A phenylalanine at the end of the target's last helix was the most distinctive residue of this site, with side chains from two binder helices gathered around its ring. The target was a predicted Fe-Mo cluster-binding protein of the NifX family from Eubacteriales, possibly just one domain of it, and the binder was a helical miniprotein of 93 residues. Every structure here, and every gain, loss or tie, was estimated by computation rather than measured.

Target: MDDGFKIAVASSDGVVINKHFGKSRVFRIYSVDEDERVHFEEVRHVTPVCEGGEHDEDRLDQNLQELSDCRYLLVARIGSEAYLRAEHYGIESYELPGLIDESIDRLIKFIKIQNLFTKKG

Starting binder: LARLIRLVRELRRVLYNPRLSESEKVRRAEKIADKIIREVSKLTEFTPEDLKMYLRYALGKKMRGLGPPTAFEYYMFVLNSMENVVEKLKEAQ

Co-folded model of the target and the binder:
């Protein structure tokens, strides 16, 4: 694993990843250290990007900038525009709903498997 | 490595065989892909289940906005992914 990184998680209850990125009011921030140990850091509050089904580009950028210290974003769902815009901020998003602990373990495993199939880690 | 190379070549032969219907390709590819995944699992710390889940997720991510992948598209993705692994391993020799 690299020198540690942060994961933003779209969870309303701190137990499951259950929120669409654009409807999330809170993001829970976790860190993963060099030994792959996971630590809960903080909760960050945002105004949801999508209100009534409409997309607000200024709010999208504001929310992504709030998360820009995170390398990964775990959500239940994310739209294609938000997905691509997050990549501009250096945030790679994954749709991995379920128990937070299990989804983070899945992400770490995916990162390691991805390194097997690609040259760049 | 030799076994992995043979299996990957076999998978390619099946998927690109113009005499097979798509359903026949999928049926045959399923068995070959299982063997390929088990070979990769033997060479790594990952279970076959981990590798399959990654491959399906990675394909879904690549195909965002294009609808769910078909079984044929999945096995084509497996072939392409494993050809990359084989090429890298050959160059390391």
């Amino acid at each position: 694993m690299d020198d540690g990184f942060k994961i933003a998680v779209a969870s309303s209850d701190g137990v499951v990843i259950n929120k669409h990125f654009g409807k999330s009011r809170v993001f829970r921030i976790y860190s993963v250290d060099e030994d792959e140990r996971v630590h809960f850091e903080e909760v960050r509050h945002v105004t949801p990007v999508c209100e009534g089904g409409e997309h607000d580009e200024d709010r999208l950028d504001q929310n992504l900038q709030e998360l820009s210290d995170c390398r990964y974003l775990l959500v239940a769902r994310i739209g294609s525009e938000a997905y691509l815009r997050a990549e501009h901020y250096g945030i790679e998003s994954y749709e991995l709903p379920g128990l937070i602990d299990e989804s983070i373990d899945r992400l770490i495993k995916f990162i390691k498997i991805q390194n097997l199939f690609t040259k760049k880690g | 490595l030799a076994r992995l190379i043979r299996l990957v070549r076999e998978l390619r032969r099946v998927l690109y065989n113009p005499r097979l219907s798509e359903s026949e390709k999928v049926r045959r590819a399923e068995k070959i892909a299982d063997k390929i995944i088990r070979e990769v699992s033997k060479l790594t710390e990952f279970t076959p289940e981990d590798l399959k889940m990654y491959l399906r997720y990675a394909l879904g991510k690549k195909m965002r906005g294009l609808g769910p992948p078909t079984a044929f598209e999945y096995y084509m993705f497996v072939l392409n992914s494993m050809e990359n692994v084989v090429e890298k391993l050959k160059e390391a020799q």

That phenylalanine was F117. At the start, the binder's third helix and the loop before it lay against the target helix carrying K109, F110, I113 and F117. Binder residues Y57, K61 and R64 reached a neighbouring patch, made up of the target strand from E92 to E95 together with Y83 and I78. Mutations were all in the binder, and each trial was built on, and compared with, the best design so far.

Trial 1 made S81N, and predicted binding was stronger. This position in the fourth helix packed against target F117 as either serine or asparagine. The larger amide may have fitted the ring a little more closely, but no new contact explained the gain. N81 was carried forward.

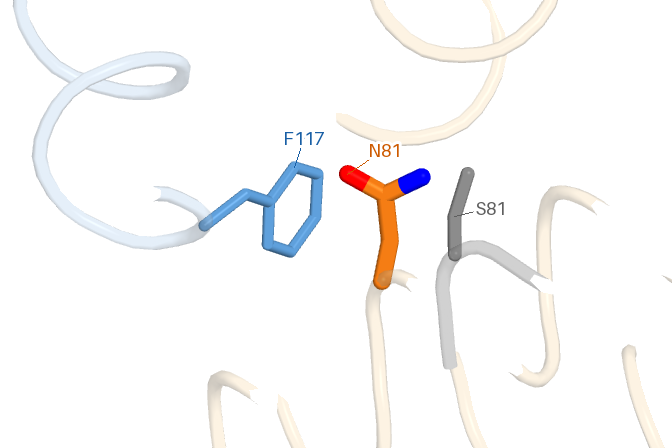
S81N beside target F117, with the old side chain in gray, the new one in orange and the target in blue. Each close-up shows one of several predicted models, with close polar atoms joined by dashes; only those that persist from model to model count as bonds in the text.

In trial 2, Y54I made predicted binding much weaker. From the third helix, the tyrosine had spanned target F110, I113, Q114 and F117, whereas isoleucine reached only F110 and I113. Binder M53 also lost touch with F110, although A58 gained it. Hydrophobicity alone was apparently insufficient at a position where a long, flat ring could cover successive turns of the target helix.

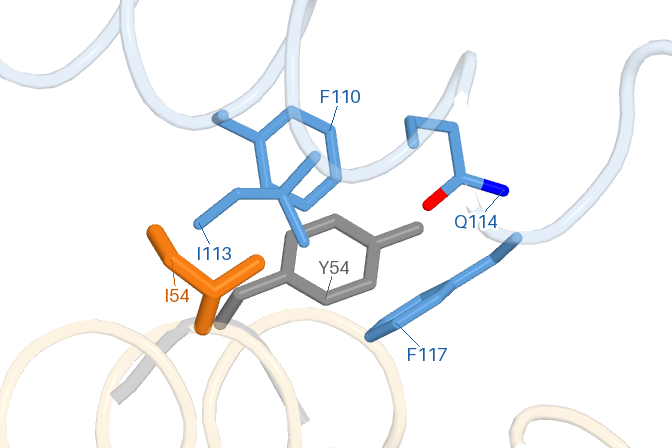
Y54I with target F110, I113, Q114 and F117.

Trial 3 tested R64Y, which weakened predicted binding. The arginine, in the loop after the third helix, had formed a salt bridge with target E95. Tyrosine kept the hydrogen bond to the target's I78 backbone and the packing on Y83, and added packing on S80, but offered E95 only a neutral hydrogen bond. The missing charge was the likely cost.

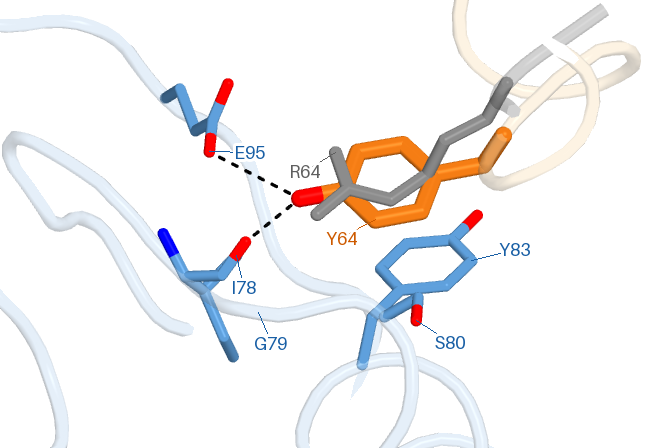
R64Y with target I78, S80, Y83 and E95.

Trial 4 combined L43K/R56H, and predicted binding came out stronger. Neither position, in the second and third helices respectively, touched the target steadily before or after. The contacts therefore did not explain the gain, and neither mutation could be credited alone. Both joined the best design so far.

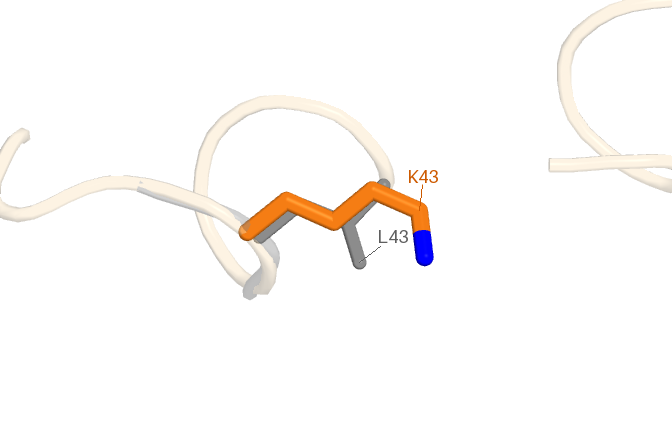
L43K, with no target residue close enough to be drawn.

With F46L in trial 5, predicted binding became much weaker. The phenylalanine, in the loop before the third helix, had rested on target K109, K112 and I113, while leucine retained only I113. Lysine has a hydrocarbon stem beneath its charged tip, and the broad ring probably covered those stems in a way the smaller leucine could not.

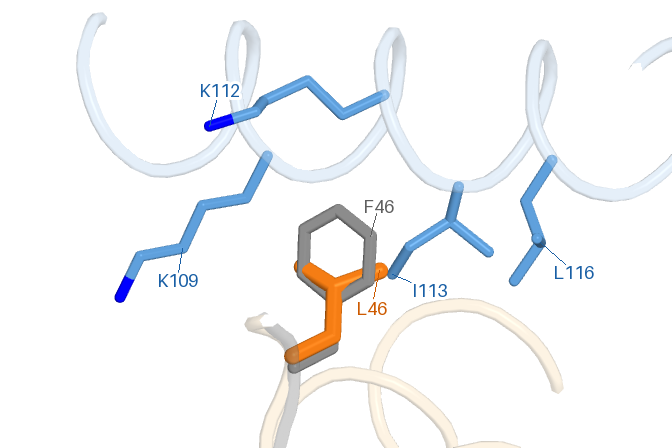
F46L with target K109, K112, I113 and L116.

Trial 6 introduced R9E and left predicted binding about the same. This first-helix position had no steady contact with the target in either form, which probably explained why a charge reversal was tolerated despite small contact shifts at binder K61 and K88. The mutation was not kept.

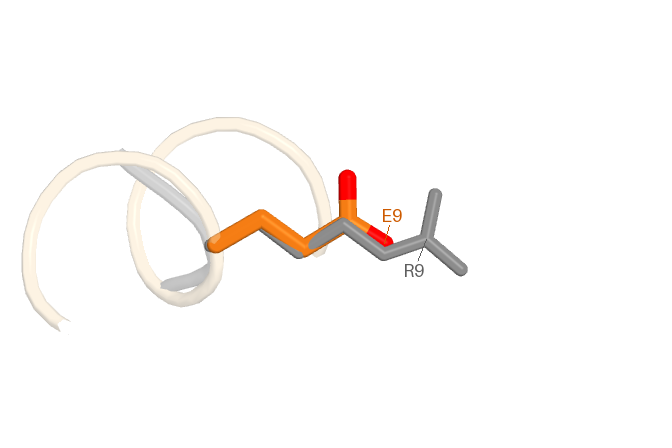
R9E, with no target residue near enough to show.

For L55Y/K88E, in trial 7, predicted binding was weaker. Tyrosine at 55 still packed on target F117. In the fourth helix, K88 had hydrogen-bonded to the backbone of target N115 and T118 and packed on L116, whereas glutamate only lay against K119. Binder M82 and N84 lost their contacts with F117 as well. A lysine can donate hydrogen bonds to the exposed carbonyls at a helix end and a glutamate cannot, so K88E was a plausible cause, though the pairing left this unresolved.

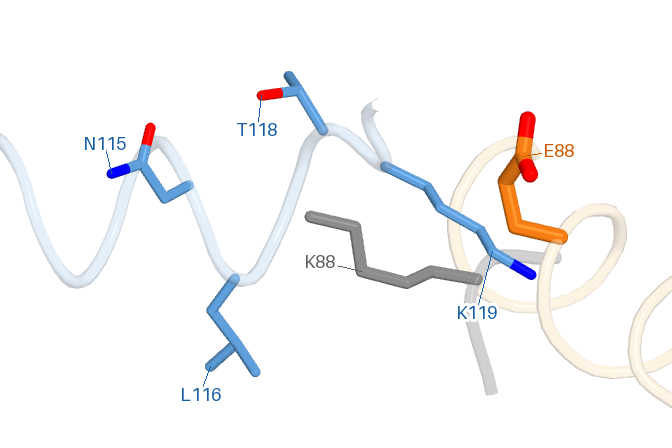
K88E with target N115, L116, T118 and K119.

Trial 8 made M53V, with no clear change in predicted binding. The third-helix methionine had packed on target R106 and F110, and the shorter valine kept only F110. The contact with R106 thus seemed to contribute little. M53 stayed.

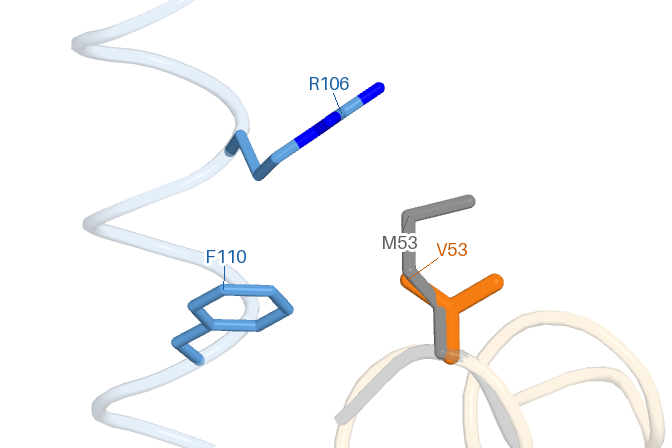
M53V with target R106 and F110.

L55I, in trial 9, gave weaker predicted binding. Both isomers packed on target F117, so the contacts did not account for the difference. Isoleucine branches closer to the backbone and is somewhat less favorable in a helix, which may have disturbed the local fit.

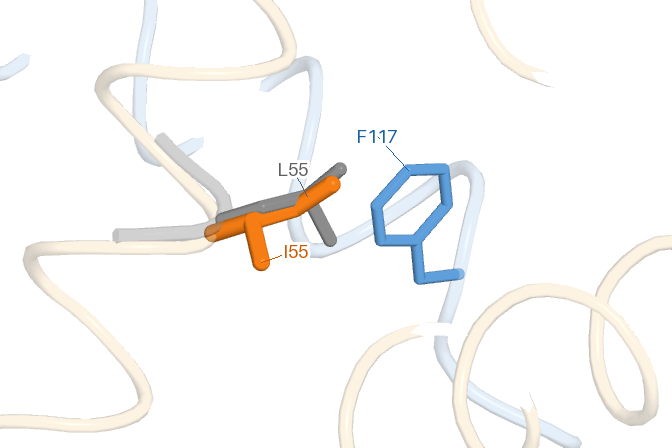
L55I beside target F117.

In trial 10, D50T led to weaker predicted binding. The aspartate, early in the third helix, had both packed against target K109 and formed a salt bridge with it. Threonine only grazed K109 and I113. Having no charge, it could not pair with the lysine, which probably accounted for the loss.

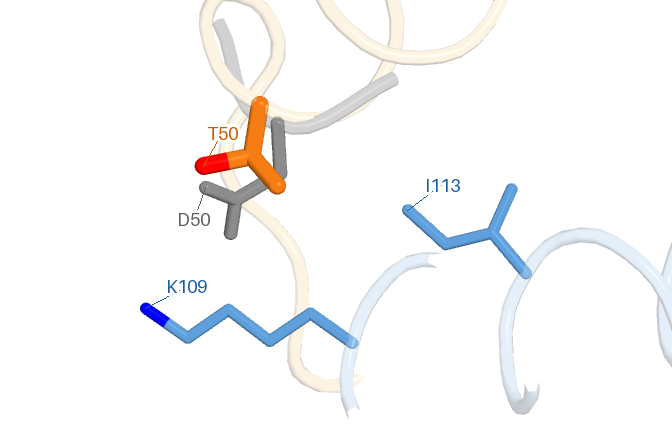
D50T with target K109 and I113.

Trial 11 tested R64H, and predicted binding was weaker. Histidine preserved the hydrogen bond to the target's I78 backbone and packed on S80 and Y83, but lost the packing on I78 and the salt bridge to E95. It is shorter than arginine and mostly uncharged at neutral pH. Together with R64Y, this suggested that the position needed a long, positive side chain to engage E95.

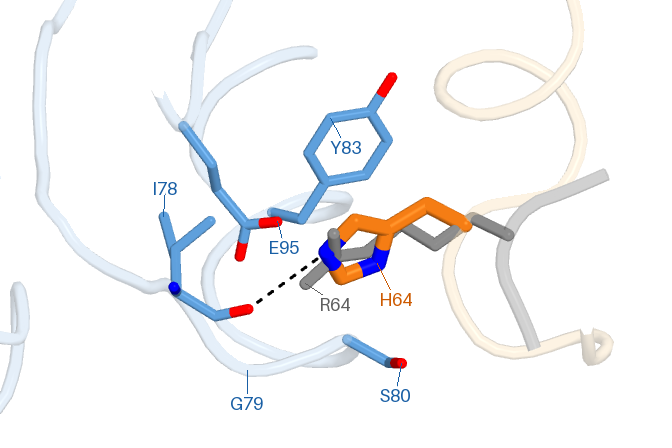
R64H with target I78, S80, Y83 and E95.

Trial 12 paired Y54D/L55Y, and predicted binding was far weaker. Aspartate at 54 made no steady contact, and the binder shifted on the target. Y55 left F117 for target Y94, L96, F110 and the E95 backbone, while binder Y57 lost its hold on that region and M63 met target I78 and Y83. Given Y54I, losing the ring at 54 probably did much of the damage, but the effects of the two mutations could not be separated.

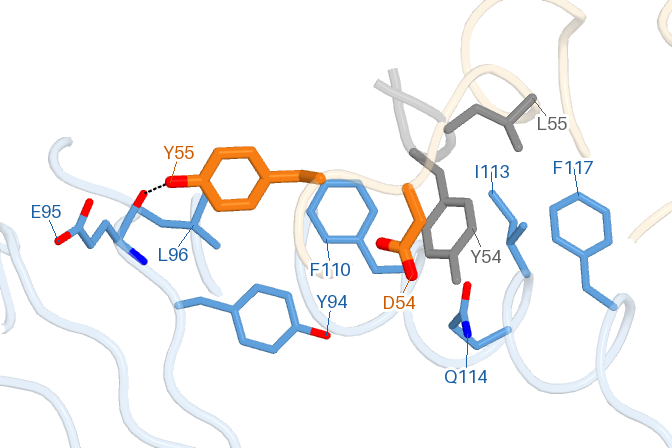
Y54D/L55Y with target Y94, E95, L96, F110, I113, Q114 and F117.

With F46K/E87M in trial 13, predicted binding turned out much weaker. Position 87, in the fourth helix, had no steady target contact either way. Lysine at 46 kept only target I113, as leucine had, and brought a positive charge near target K109 and K112. Binder E45 also lost its salt bridge to K112, and L51 its packing on I113. The resemblance to F46L pointed to the missing ring, although E87M was not tested alone.

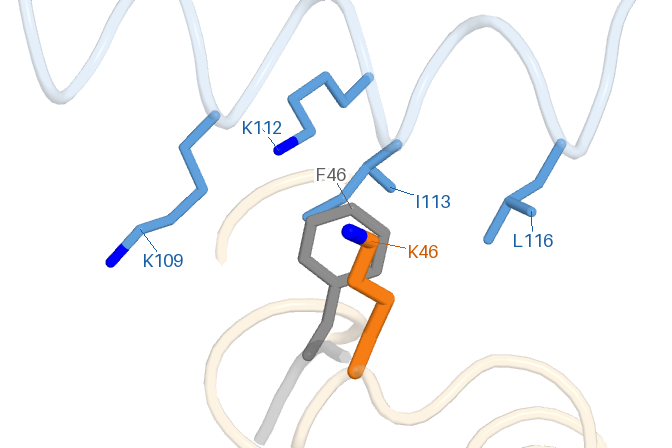
F46K with target K109, K112, I113 and L116.

Trial 14 introduced V85Y, which strengthened predicted binding. Valine in the fourth helix already touched target L116 and F117, and tyrosine kept the same partners, presumably covering more of their nonpolar surface. Binder K88 traded packing on L116 for a hydrogen bond to its backbone, and K61 gained a hydrogen bond to target Y83 and packing on Y94. Those K61 contacts had also appeared in weaker designs, so they were unlikely to be the whole explanation. Y85 became part of the best design so far.

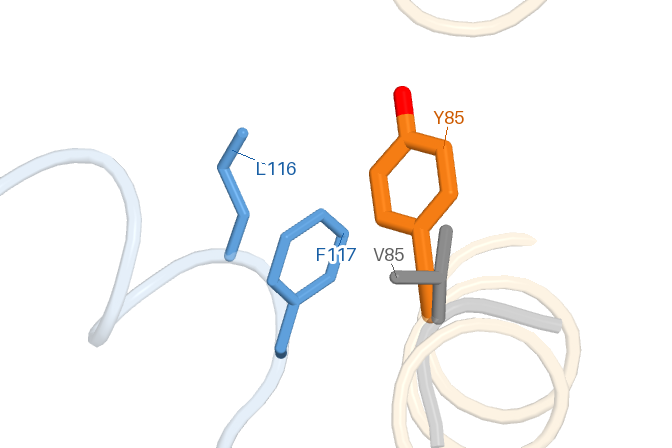
V85Y with target L116 and F117.

In trial 15, E45F resulted in weaker predicted binding. The loop glutamate had formed a salt bridge with target K112, whereas phenylalanine found no steady partner. Binder K88 also lost its hydrogen bond to the target's L116 backbone. Unlike the neighbouring position 46, this one seemed better suited to pairing with the lysine's charge than to covering its stem.

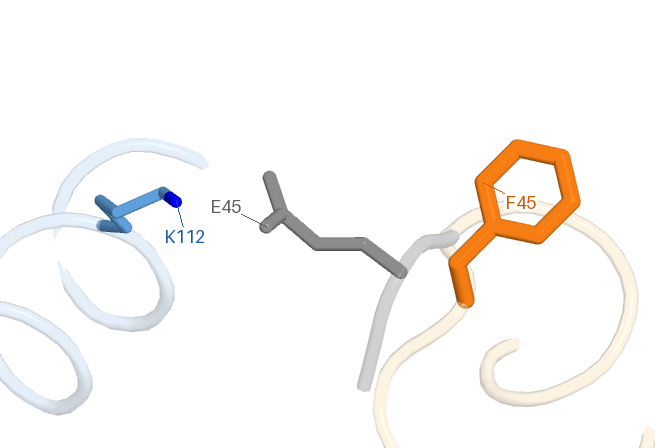
E45F beside target K112.

Trial 16 made K61Y, and predicted binding was much weaker. From the end of the third helix, the lysine had formed a salt bridge with target E92, hydrogen-bonded to Y83 and the S93 backbone, and packed on Y83, E92 and Y94. Tyrosine still packed on Y83 and bonded to the S93 backbone, and made new contacts with S93 and E95, but lost the rest. Binder R64 lost its salt bridge to E95 too. One mutation had thus removed both charge pairs on this patch, a likely reason for the size of the effect.

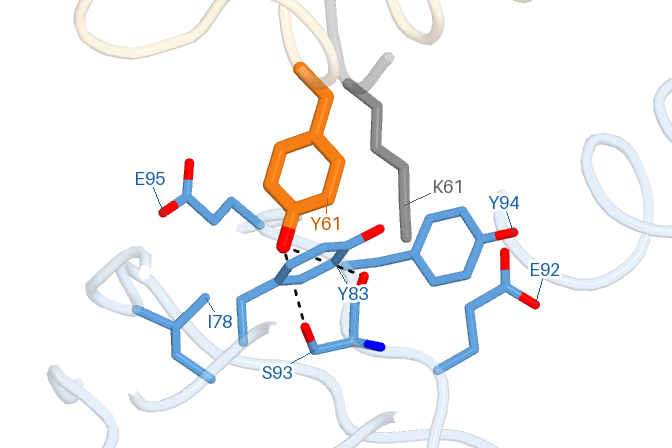
K61Y with target Y83, E92, S93, Y94 and E95.

After M53I in trial 17, predicted binding was essentially unchanged. Methionine in this design packed only on target R106, and isoleucine touched both R106 and F110. As with valine, the exact shape of the nonpolar side chain seemed to matter little here. M53 was retained.

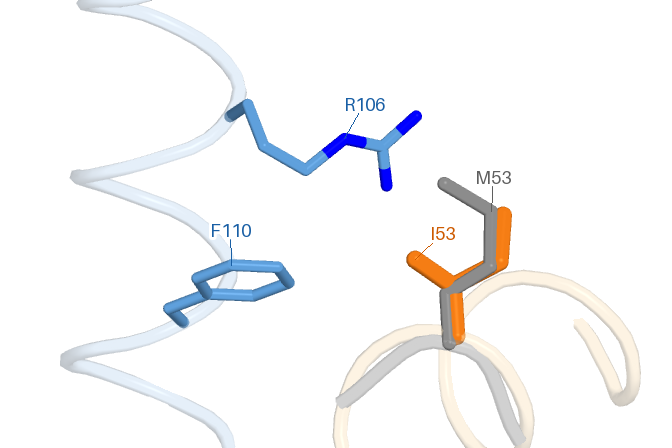
M53I with target R106 and F110.

Trial 18 combined M53I/N81S, and predicted binding stayed about level. I53 again touched target R106 and F110, and the restored serine still packed on F117. Binder L51 and N84 gained packing on F117, while K88 lost its bond to the L116 backbone. Since M53I alone had been neutral, the early advantage of N81 appeared to depend on its surroundings. Neither mutation was kept.

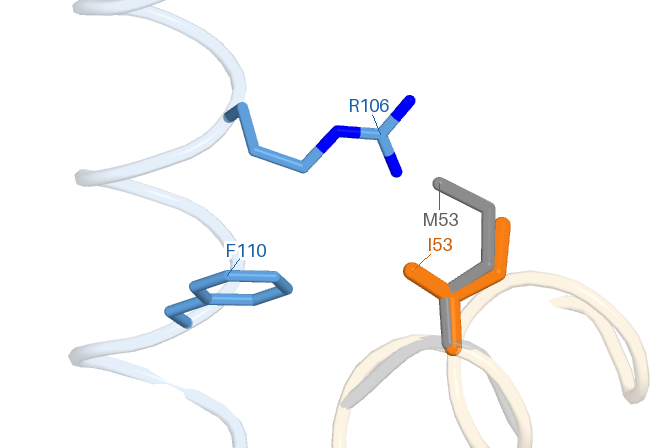
M53I with target R106 and F110.

The best design overall came from trial 14 and carried L43K/R56H/S81N/V85Y. Its predicted binding was much stronger than that of the starting binder, and its interface was modelled with confidence.

Final binder: LARLIRLVRELRRVLYNPRLSESEKVRRAEKIADKIIREVSKKTEFTPEDLKMYLHYALGKKMRGLGPPTAFEYYMFVLNNMENYVEKLKEAQ

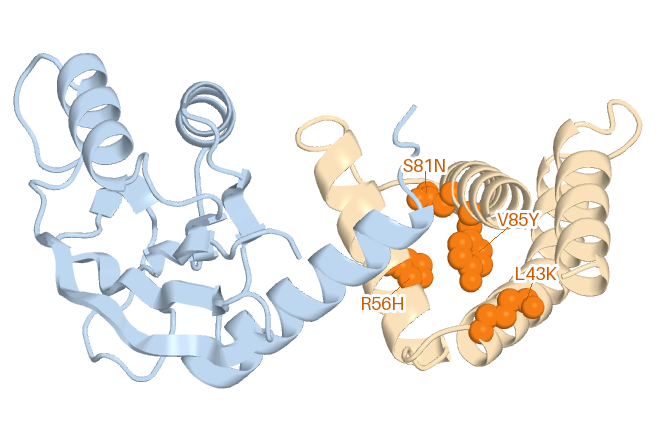
The whole final complex, with the target in pale blue, the binder in pale orange and the side chains that differ from the start as orange spheres.

The predictions favored broad aromatic cover along the target's last helix, with binder F46 over K109, K112 and I113, and binder Y54 across F110, I113, Q114 and F117. At the end of that helix, they preferred tyrosine to valine at 85, against target L116 and F117, and leucine to isoleucine at 55. Binder K88 supplied hydrogen bonds to the backbone there, though it was never changed alone.

Around this packing, the predictions favored complementary charges: acidic binder residues at 45 and 50 for target K112 and K109, and long basic ones at 61 and 64 for target E92 and E95. Binder Y57 lay between the two patches, on target Y94, L96 and F110, but was not varied. Position 53 accepted methionine, valine or isoleucine, position 9 tolerated a charge reversal, and the preference for K43 with H56 remained unexplained. The changes to avoid, by these predictions, were giving up the ring at 46 or 54 and replacing a salt-bridging residue with a neutral one, even an aromatic residue that made new contacts.